A binder on the aromatic face of a lytic transglycosylase domain

The target is a lytic transglycosylase domain-containing protein from Paenibacillaceae, and the sequence shown may be only one domain of it. Enzymes of this family cut the glycan strands of the bacterial cell wall. The binder is a minibinder of 91 residues, built mostly of helices.

Target sequence: MWNSIGKLTSPGGSGAYKNYYKATKDAKANPRNYSVASSAVASALQQKGLPQSWLQPTLELVARESSFNPNAKNPKSTARGLFQFLDGTRKSYGGNSVNWNDPAQQALAGVQYIKDRYGTPEKALAFWDKNKWY

Starting binder sequence: SEELRRSAASIMRFLFEELEERSGGSKGELSEAMLRAVEFVRRGEYSEAERVAEEMGRRFLVSIDPAYRAAMYFAELSEEEVRRILEEASQ

The two are predicted to dock like this:
Amino acid sequence: MWNSIGKLTSPGGSGAYKNYYKATKDAKANPRNYSVASSAVASALQQKGLPQSWLQPTLELVARESSFNPNAKNPKSTARGLFQFLDGTRKSYGGNSVNWNDPAQQALAGVQYIKDRYGTPEKALAFWDKNKWY
Amino acid sequence: SEELRRSAASIMRFLFEELEERSGGSKGELSEAMLRAVEFVRRGEYSEAERVAEEMGRRFLVSIDPAYRAAMYFAELSEEEVRRILEEASQ
Repeated sequence: MWNSIGKLTSPGGSGAYKNYYKATKDAKANPRNYSVASSAVASALQQKGLPQSWLQPTLELVARESSFNPNAKNPKSTARGLFQFLDGTRKSYGGNSVNWNDPAQQALAGVQYIKDRYGTPEKALAFWDKNKWY
Repeated sequence: SEELRRSAASIMRFLFEELEERSGGSKGELSEAMLRAVEFVRRGEYSEAERVAEEMGRRFLVSIDPAYRAAMYFAELSEEEVRRILEEASQ
């Protein structure tokens, strides 16, 4: 009786990653970094012929990884940039032919990585929400 | 912690699936490489641990970033827990 009333109205389906809670928080905390990251990702999607609907879920991943900081570094690894790629992954995504200090070039590699590994950024977010890593 | 254990287990299942799909390599050999990476992380030798993860990528065609993340998570777990997770995920 009372158990069935609350269960059906609970959020729990495919909508969890649509909140984009980290991107919302980080955009308020640092609008300049958000503006740069958003422009970089939008441009990368267009250049790769990928849907603009990927923008918000990709930005949520970026927020979770780097808080939109294109210069983010991890003290216990070679992870750097918006997507926190390790050196080995950067080598697979252009290596020294990519300017890894340039947010636009980071985003080109980042959206390609998401496509290659997960198919879509929504699938990558769903994976993260379930597994707490991506 | 339990969350850390579950995350590491999730990564290892993912890596073993990649191994089977992409190279068909030995699960035992991937596990041994992971244990080497974990030992480097425990000693704070992060560059060496990343090199092992890169080697896993080349040898077994697994994703490098998840492999390194698994080593980082495993370094916070006991050796007994790590070996159990590796065994269970390989099933």

The site on the target is mixed in character. One part is aromatic, with Tyr113, Tyr118, Phe127, Trp128 and Trp133. Another is a pair of loop stretches, Lys76 to Thr78 and Gln84 to Leu86, whose backbone offers hydrogen bonds. Charged target residues lie among them: Glu65, Asp87, Lys91, Asp116 and Arg117. The binder meets this surface with its helices 1, 3 and 4. Every structure and every outcome below is computed, not measured: these are effects a structure prediction model leads us to expect, and real binding may differ. Each candidate is compared with the incumbent, the best design so far.

The first candidate carries two mutations in the binder's helix 4, I64S and D65W. In the starting design, Ile64 packs against target Gly88, while Asp65 hydrogen-bonds to the backbone of Leu86 and to Thr89. The candidate comes out behind in the prediction, and the starting design remains the incumbent. Its modelled interface is too uncertain to read. Tryptophan is far bulkier than aspartate, which may be why it cannot take over this small polar role, but the two mutations are not separated.

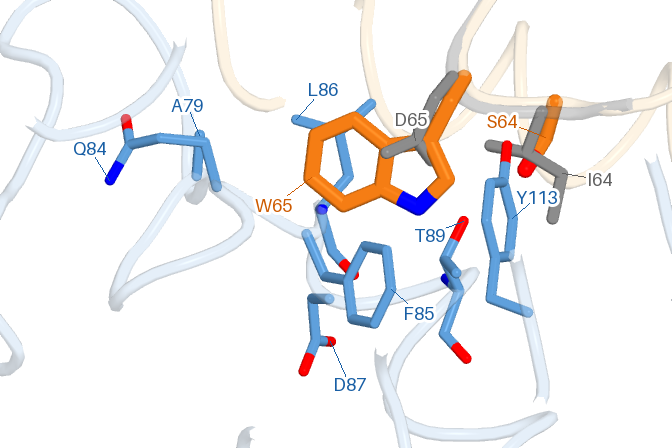
Binder mutations I64S and D65W laid onto the earlier design's pose, with the old side chains gray, the new ones orange and target residues, including Leu86, Asp87 and Thr89, blue. Dashes in these pictures mark polar contacts in a single prediction; the text counts only contacts that most of the models share.

The next candidate has D65N alone, a mutation that removes the charge and hardly alters the size. The aspartate it replaces has the same bonds to target Leu86 and Thr89. By the score the candidate is inferior, and it is not carried forward. No reliable contacts can be read for Asn65, so the reason stays open.

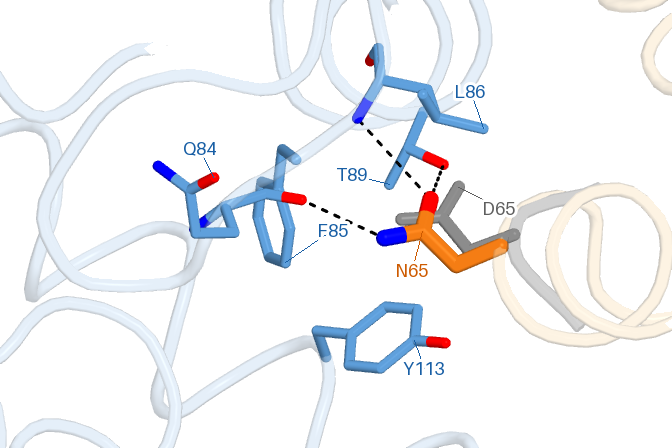
Binder mutation D65N beside target residues Gln84, Leu86 and Thr89.

F14R changes the middle of the binder's helix 1. Phe14 packs on target Arg117, Phe127 and Trp133, so an aromatic ring gives way to a long, positively charged chain. The prediction puts the candidate level with the incumbent, which stays in place. Arg14 keeps its packing on Trp133 but now sits near the like charge of Arg117. The retained packing probably offsets that repulsion.

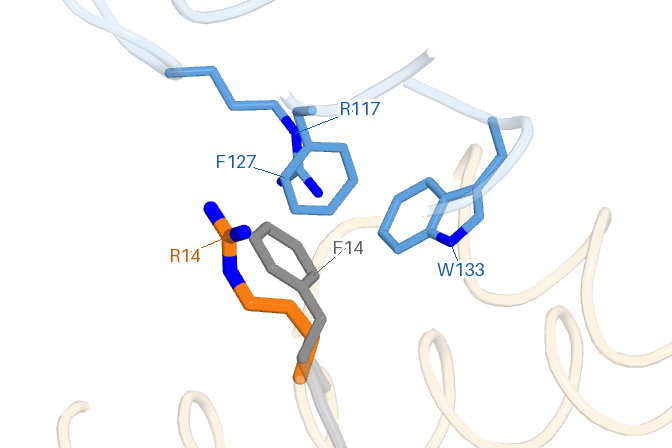
Binder mutation F14R beside target residues Arg117, Phe127 and Trp133.

Two mutations in the binder's helix 3 follow together, Y46E and E50D. Tyr46 packs on target Lys76. Glu50 packs on Ser77 and Thr78 and hydrogen-bonds to Thr78, both at its backbone and at its side chain. The candidate comes out behind in the prediction, leaving the incumbent unchanged. The new contacts cannot be trusted. Aspartate is shorter than glutamate and may not reach Thr78 as well, though the loss could equally come from position 46.

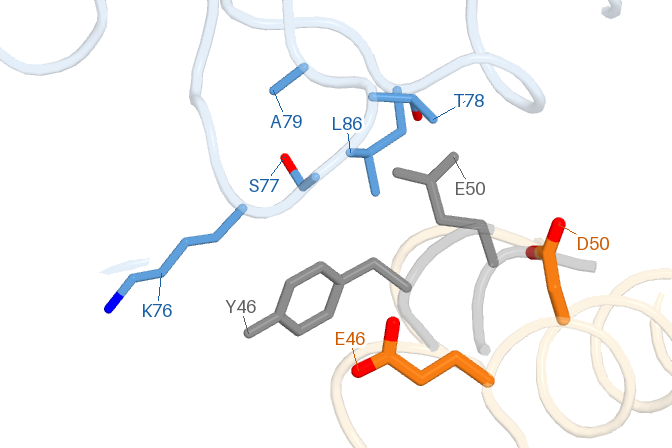
Binder mutations Y46E and E50D beside target residues Lys76, Ser77 and Thr78.

Y68D and Y73V both fall in the binder's helix 4. Tyr68 hydrogen-bonds to the backbone of target Lys76 and packs on Ser77 and Leu86, whereas Tyr73 has only a marginal contact with Lys132. The pair is inferior by the score, and the incumbent holds. Where the new side chains settle is unclear. The likelier cause is the loss of Tyr68, since aspartate is too small to replace its packing, but Y73V cannot be excluded.

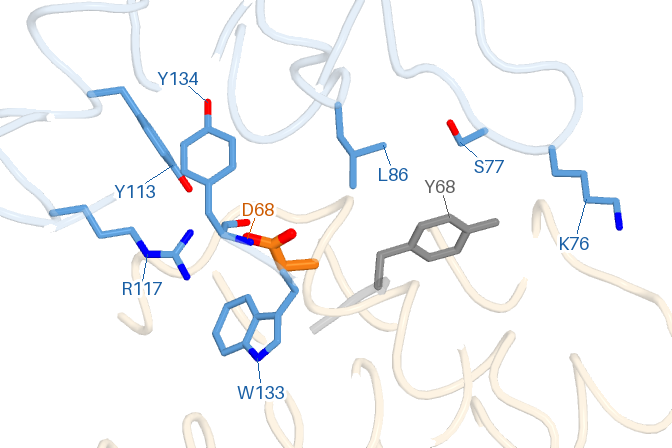
Binder mutation Y68D laid onto the earlier design's pose, beside target residues Lys76, Ser77 and Leu86.

D65N returns, this time with L61G in the loop just before the binder's helix 4. Leu61 has no lasting contact with the target, and Asp65 still bonds to Leu86 and Thr89. This candidate comes out ahead in the prediction and becomes the incumbent. Asn65 keeps those bonds and adds one to the backbone of Gln84, while Gly61 touches nothing steadily. Because D65N alone falls behind on the same background, L61G evidently matters to the gain. Glycine is the most flexible residue, so it may let the loop adjust.

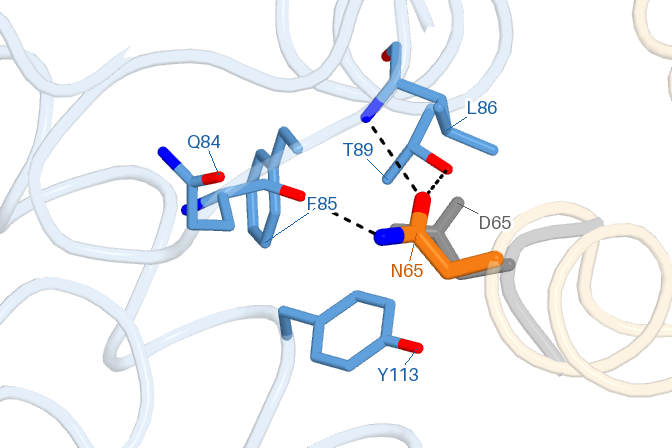
Binder mutation D65N beside target residues Gln84, Leu86 and Thr89.

E18R and Y46F are tried together on this new incumbent. Glu18, in the binder's helix 1, forms a salt bridge with target Arg117, and Tyr46 packs on Lys76. The candidate is inferior by a wide margin in the score, so neither mutation is kept. Its interface cannot be read with any assurance. Placing arginine opposite Arg117 turns attraction into repulsion, a plausible main cause, although Y46F is not tested apart from it.

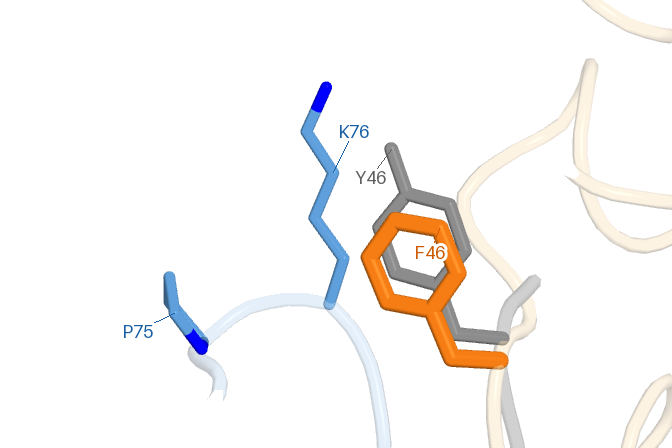
Binder mutation Y46F beside target residues Pro75 and Lys76.

F14L shortens the side chain at position 14 of the binder and removes its ring. In the incumbent, Phe14 packs on target Phe127 and Trp133. The candidate comes out behind in the prediction and is set aside. Leu14 packs on Arg117 and Trp133 but loses Phe127, even as the backbone of Ser7 gains a hydrogen bond to Trp133. Leucine's shorter reach is a likely reason. Losing the ring is not enough to explain it, since arginine has no ring either and holds level here.

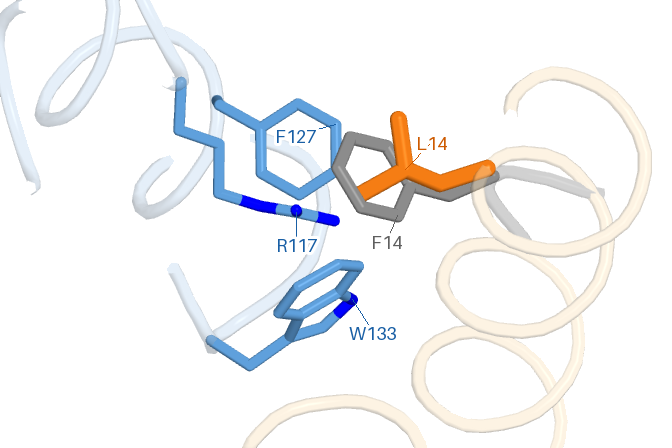
Binder mutation F14L beside target residues Arg117, Phe127 and Trp133.

The next candidate joins E50D to E54K, both in the binder's helix 3. Glu50 bonds to target Thr78 and packs on it and on Leu86. Glu54 bonds to the backbone of Gly88 and forms a salt bridge with Lys91, despite lying near the like charge of Asp87. The prediction places the candidate far behind, and the incumbent is retained. No dependable new contacts emerge. Lysine at 54 would face Lys91 with the same charge, which probably hurts, but the shortened residue 50 may contribute.

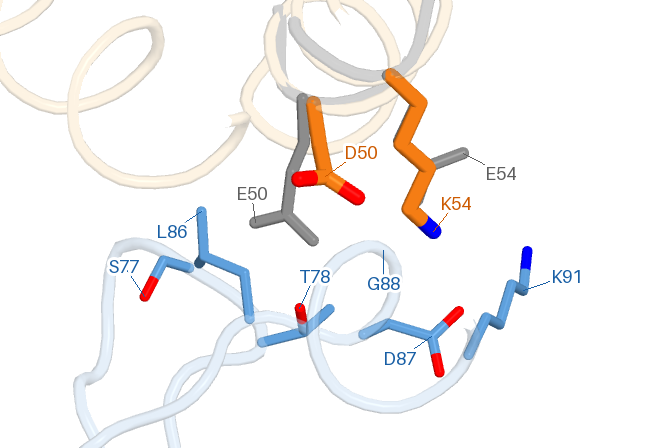
Binder mutations E50D and E54K laid onto the earlier design's pose, beside target residues Thr78, Gly88 and Lys91.

E76F lies near the end of the binder's helix 4, where Glu76 makes no lasting contact with the target. A charged side chain is exchanged for a large aromatic one. By the score the candidate is superior by a large margin, and it becomes the incumbent. Phe76 itself has no steady contact either. Instead, binder residues Ile11, Pro66 and Arg69 now pack on target Trp128, while Ile11 and Pro66 leave Trp133 and Ser10 loses its hydrogen bond there. The contacts show a shifted interface but do not explain the size of the gain.

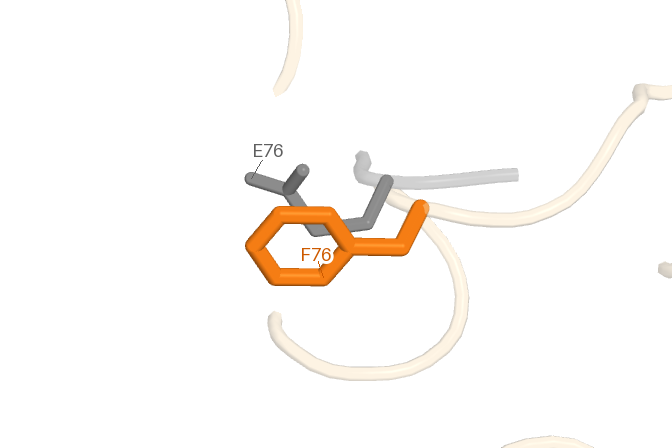
Binder mutation E76F, with no target residue close enough to be drawn.

Three mutations arrive together in the next candidate: E2F and R22D in the binder's helix 1, and E50S in helix 3. Glu2 touches nothing steadily. Arg22 hydrogen-bonds to the backbone of target Asp116 and packs on Arg117, while Glu50 bonds to Thr78. The candidate comes out far behind in the prediction and is dropped. Its contacts are not resolved. Aspartate and serine are both shorter than the residues they replace, so lost reach is a fair inference, with no way to divide the blame.

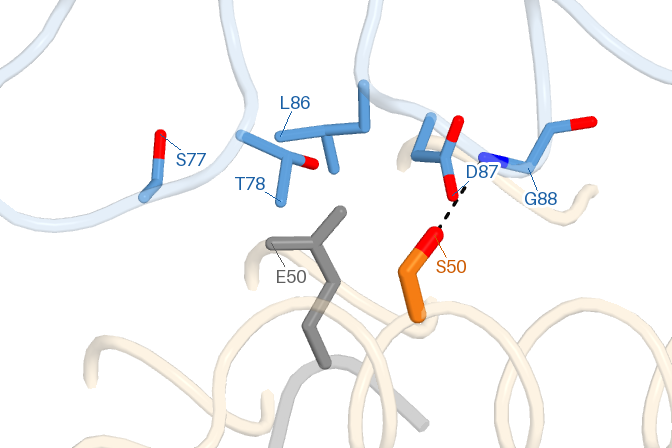
Binder mutation E50S beside target residues Ser77, Thr78 and Leu86.

S63D changes the loop that leads into the binder's helix 4. Ser63 hydrogen-bonds to target Arg117, and the mutation brings a negative charge to that neighborhood. The candidate is far inferior by the score, and the incumbent keeps Ser63. An acid near an arginine looks favorable on paper, and no trustworthy contacts are available to explain the result.

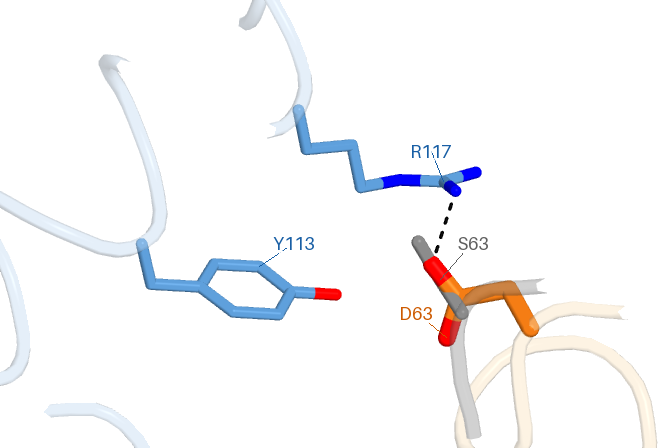
Binder mutation S63D beside target residues Tyr113 and Arg117.

F14R is tried again, now on the changed background. Phe14 here packs on target Tyr118 and Phe127. The candidate is on a par with the incumbent in the prediction and is not adopted. Arg14 keeps both aromatic contacts and adds a hydrogen bond to the backbone of Arg117, while Ser63 also packs on Arg117. Arginine's long chain seems able to stand in for the ring, though the added bond brings no visible advantage.

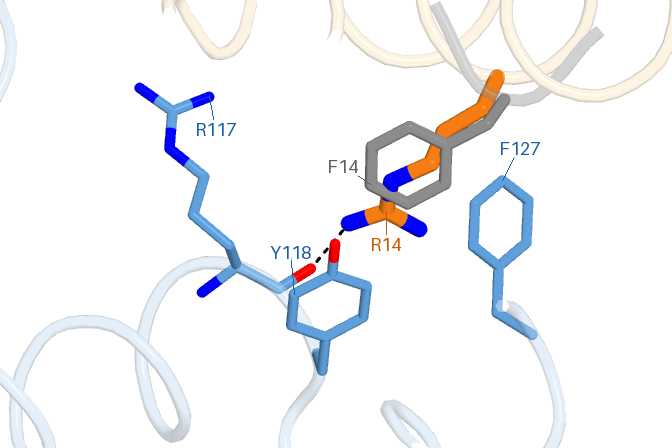
Binder mutation F14R beside target residues Arg117, Tyr118 and Phe127.

Y73R takes up position 73 in the binder's helix 4 by itself. Tyr73 has no lasting contact with the target in this incumbent. The candidate comes out ahead in the prediction and takes over as the incumbent. Arg73 packs on target Trp133. A long, positively charged side chain can lie well against an aromatic surface, which probably accounts for the gain.

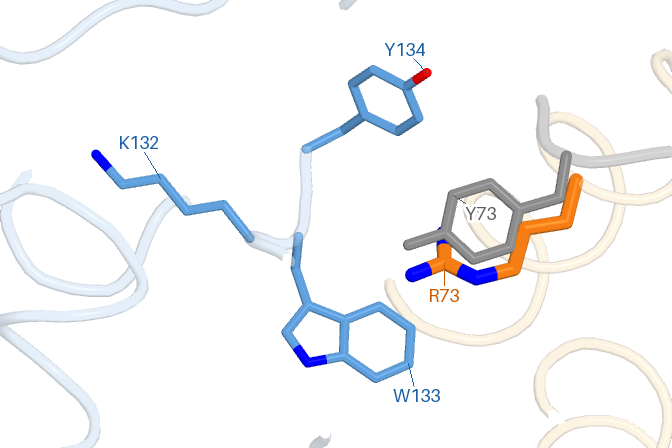
Binder mutation Y73R beside target residues Lys132, Trp133 and Tyr134.

The following candidate combines F14R, S63D and P66L. Phe14 packs on target Tyr118 and Phe127, Ser63 hydrogen-bonds to Arg117, and Pro66 only grazes Tyr113 and Tyr118. The candidate is superior by the score, and all three mutations are carried forward. Arg14 again packs on Tyr118 and Phe127 and bonds to the backbone of Arg117. Asp63 bonds to Tyr113 and packs on it and on Arg117. Leu66 packs on Phe127 and Trp128. Elsewhere, Glu50 packs on Ser77, and the backbone of Val62 bonds to Arg117. Leucine's greasy side chain suits the aromatic patch, but P66L is never tested alone, so the gain belongs to the set.

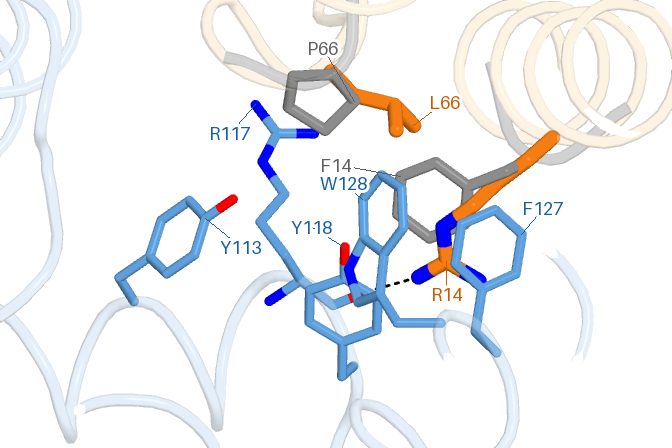
Binder mutations F14R and P66L beside target residues Arg117, Tyr118, Phe127 and Trp128.

D63F replaces the new aspartate in the binder's loop with an aromatic ring. Asp63 hydrogen-bonds to target Tyr113 and packs on Tyr113 and Arg117. The candidate comes out far behind in the prediction, and Asp63 stays. Phe63 still packs on both target residues but loses the hydrogen bond. Farther away, Glu50 no longer packs on Ser77, and Glu54 loses its salt bridge with Lys91. Phenylalanine's side chain cannot hydrogen-bond in aspartate's place, a likely part of the cause.

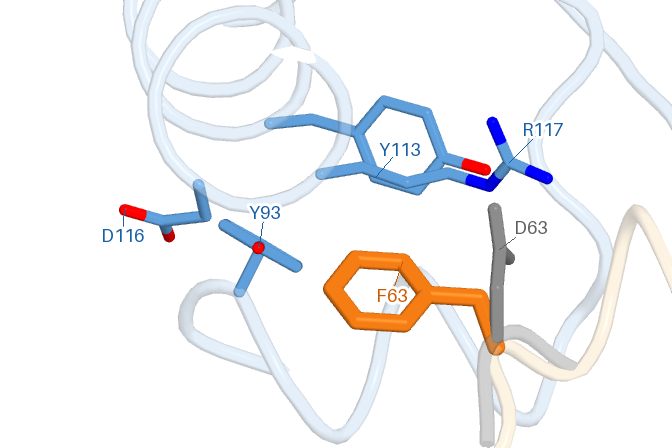
Binder mutation D63F beside target residues Tyr113, Asp116 and Arg117.

R14Y, R22F and M72R are made together. Arg14 and Arg22 bond to the backbones of target Arg117 and Asp116 respectively, and Met72 packs on Lys76. The candidate is far inferior by the score, and the incumbent survives intact. Tyr14 keeps its bond to Arg117 and its packing on Phe127 but loses Tyr118. Phe22 has no steady contact, Arg72 brings a like charge close to Lys76, and Val62 loses its backbone bond to Arg117. Losing the polar contact at 22 is a reasonable suspect, but the three effects are not separated.

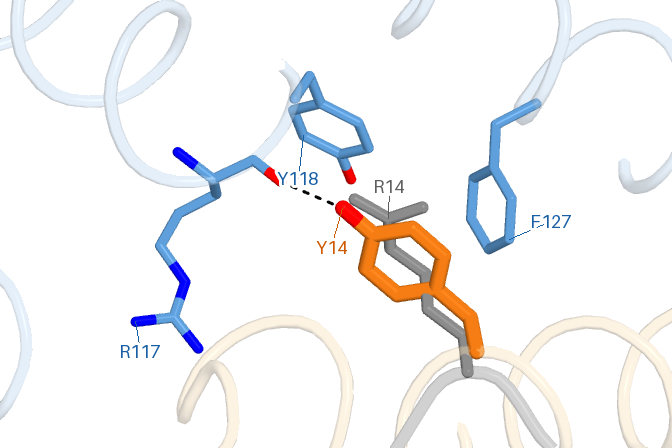
Binder mutation R14Y beside target residues Arg117, Tyr118 and Phe127.

F76I exchanges one hydrophobic side chain for another in the binder's helix 4. By this stage Phe76 packs on target Trp133. The candidate draws even with the incumbent in the prediction and does not replace it. Ile76 also packs on Trp133, so greasy character probably matters more here than an aromatic ring.

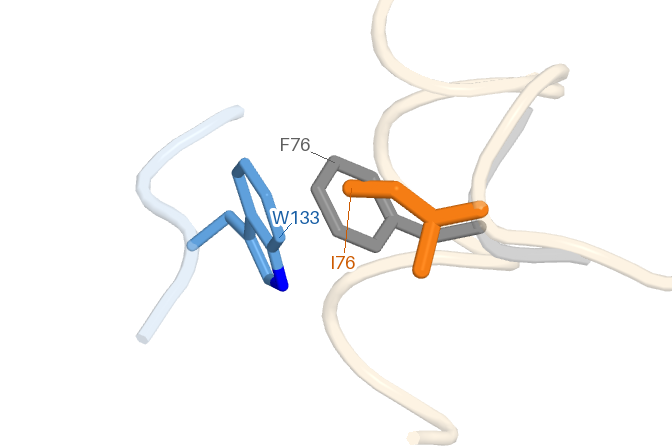
Binder mutation F76I beside target residue Trp133.

The best design overall is the one that brings in F14R, S63D and P66L on top of L61G, D65N, E76F and Y73R. It comes out far ahead of the starting design in the prediction, with a confidently modelled interface.

Final binder sequence: SEELRRSAASIMRRLFEELEERSGGSKGELSEAMLRAVEFVRRGEYSEAERVAEEMGRRFGVDINLAYRAAMRFAFLSEEEVRRILEEASQ

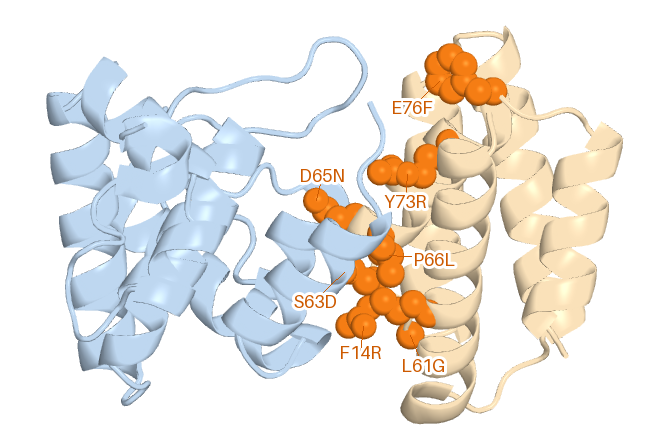
The whole final complex, with the target pale blue, the binder pale orange and the side chains that differ from the starting design shown as orange spheres.

For this target, the predictions favor a binder that treats the two parts of the site differently. Toward the loops, they favor long or well-fitted polar side chains that reach the backbone. Glutamate at binder position 50 serves Thr78, and every candidate that shortens it falls behind, though always in company with other mutations. Glutamate at 54 serves Gly88 and Lys91, and tyrosine at 68 serves Lys76, with the same caution about paired mutations. Position 65 wants a small polar residue, but asparagine succeeds only alongside glycine at 61.

Toward the aromatic patch, the predictions favor hydrophobic side chains or long arginines. Position 76 gives the clearest lesson: phenylalanine is far ahead of glutamate, and isoleucine equals phenylalanine. Arginine at 73 gains on its own by packing on Trp133. At 14, phenylalanine and arginine are interchangeable, while leucine is worse. Leucine at 66 packs well on Phe127 and Trp128 but is supported only as part of a set.

Around target Arg117, context rules. Glutamate at 18 pairs with its charge, and arginine at 22 bonds to the neighboring backbone of Asp116; candidates that change either one fall far behind, again with other mutations present. Aspartate at 63 fails alone on one background and belongs to a winning set on another, whereas phenylalanine there is a large loss. What to avoid, then, is reversing a charge that already has a partner, shortening a side chain that reaches the loop backbone, and judging position 63 or 65 apart from its neighbors.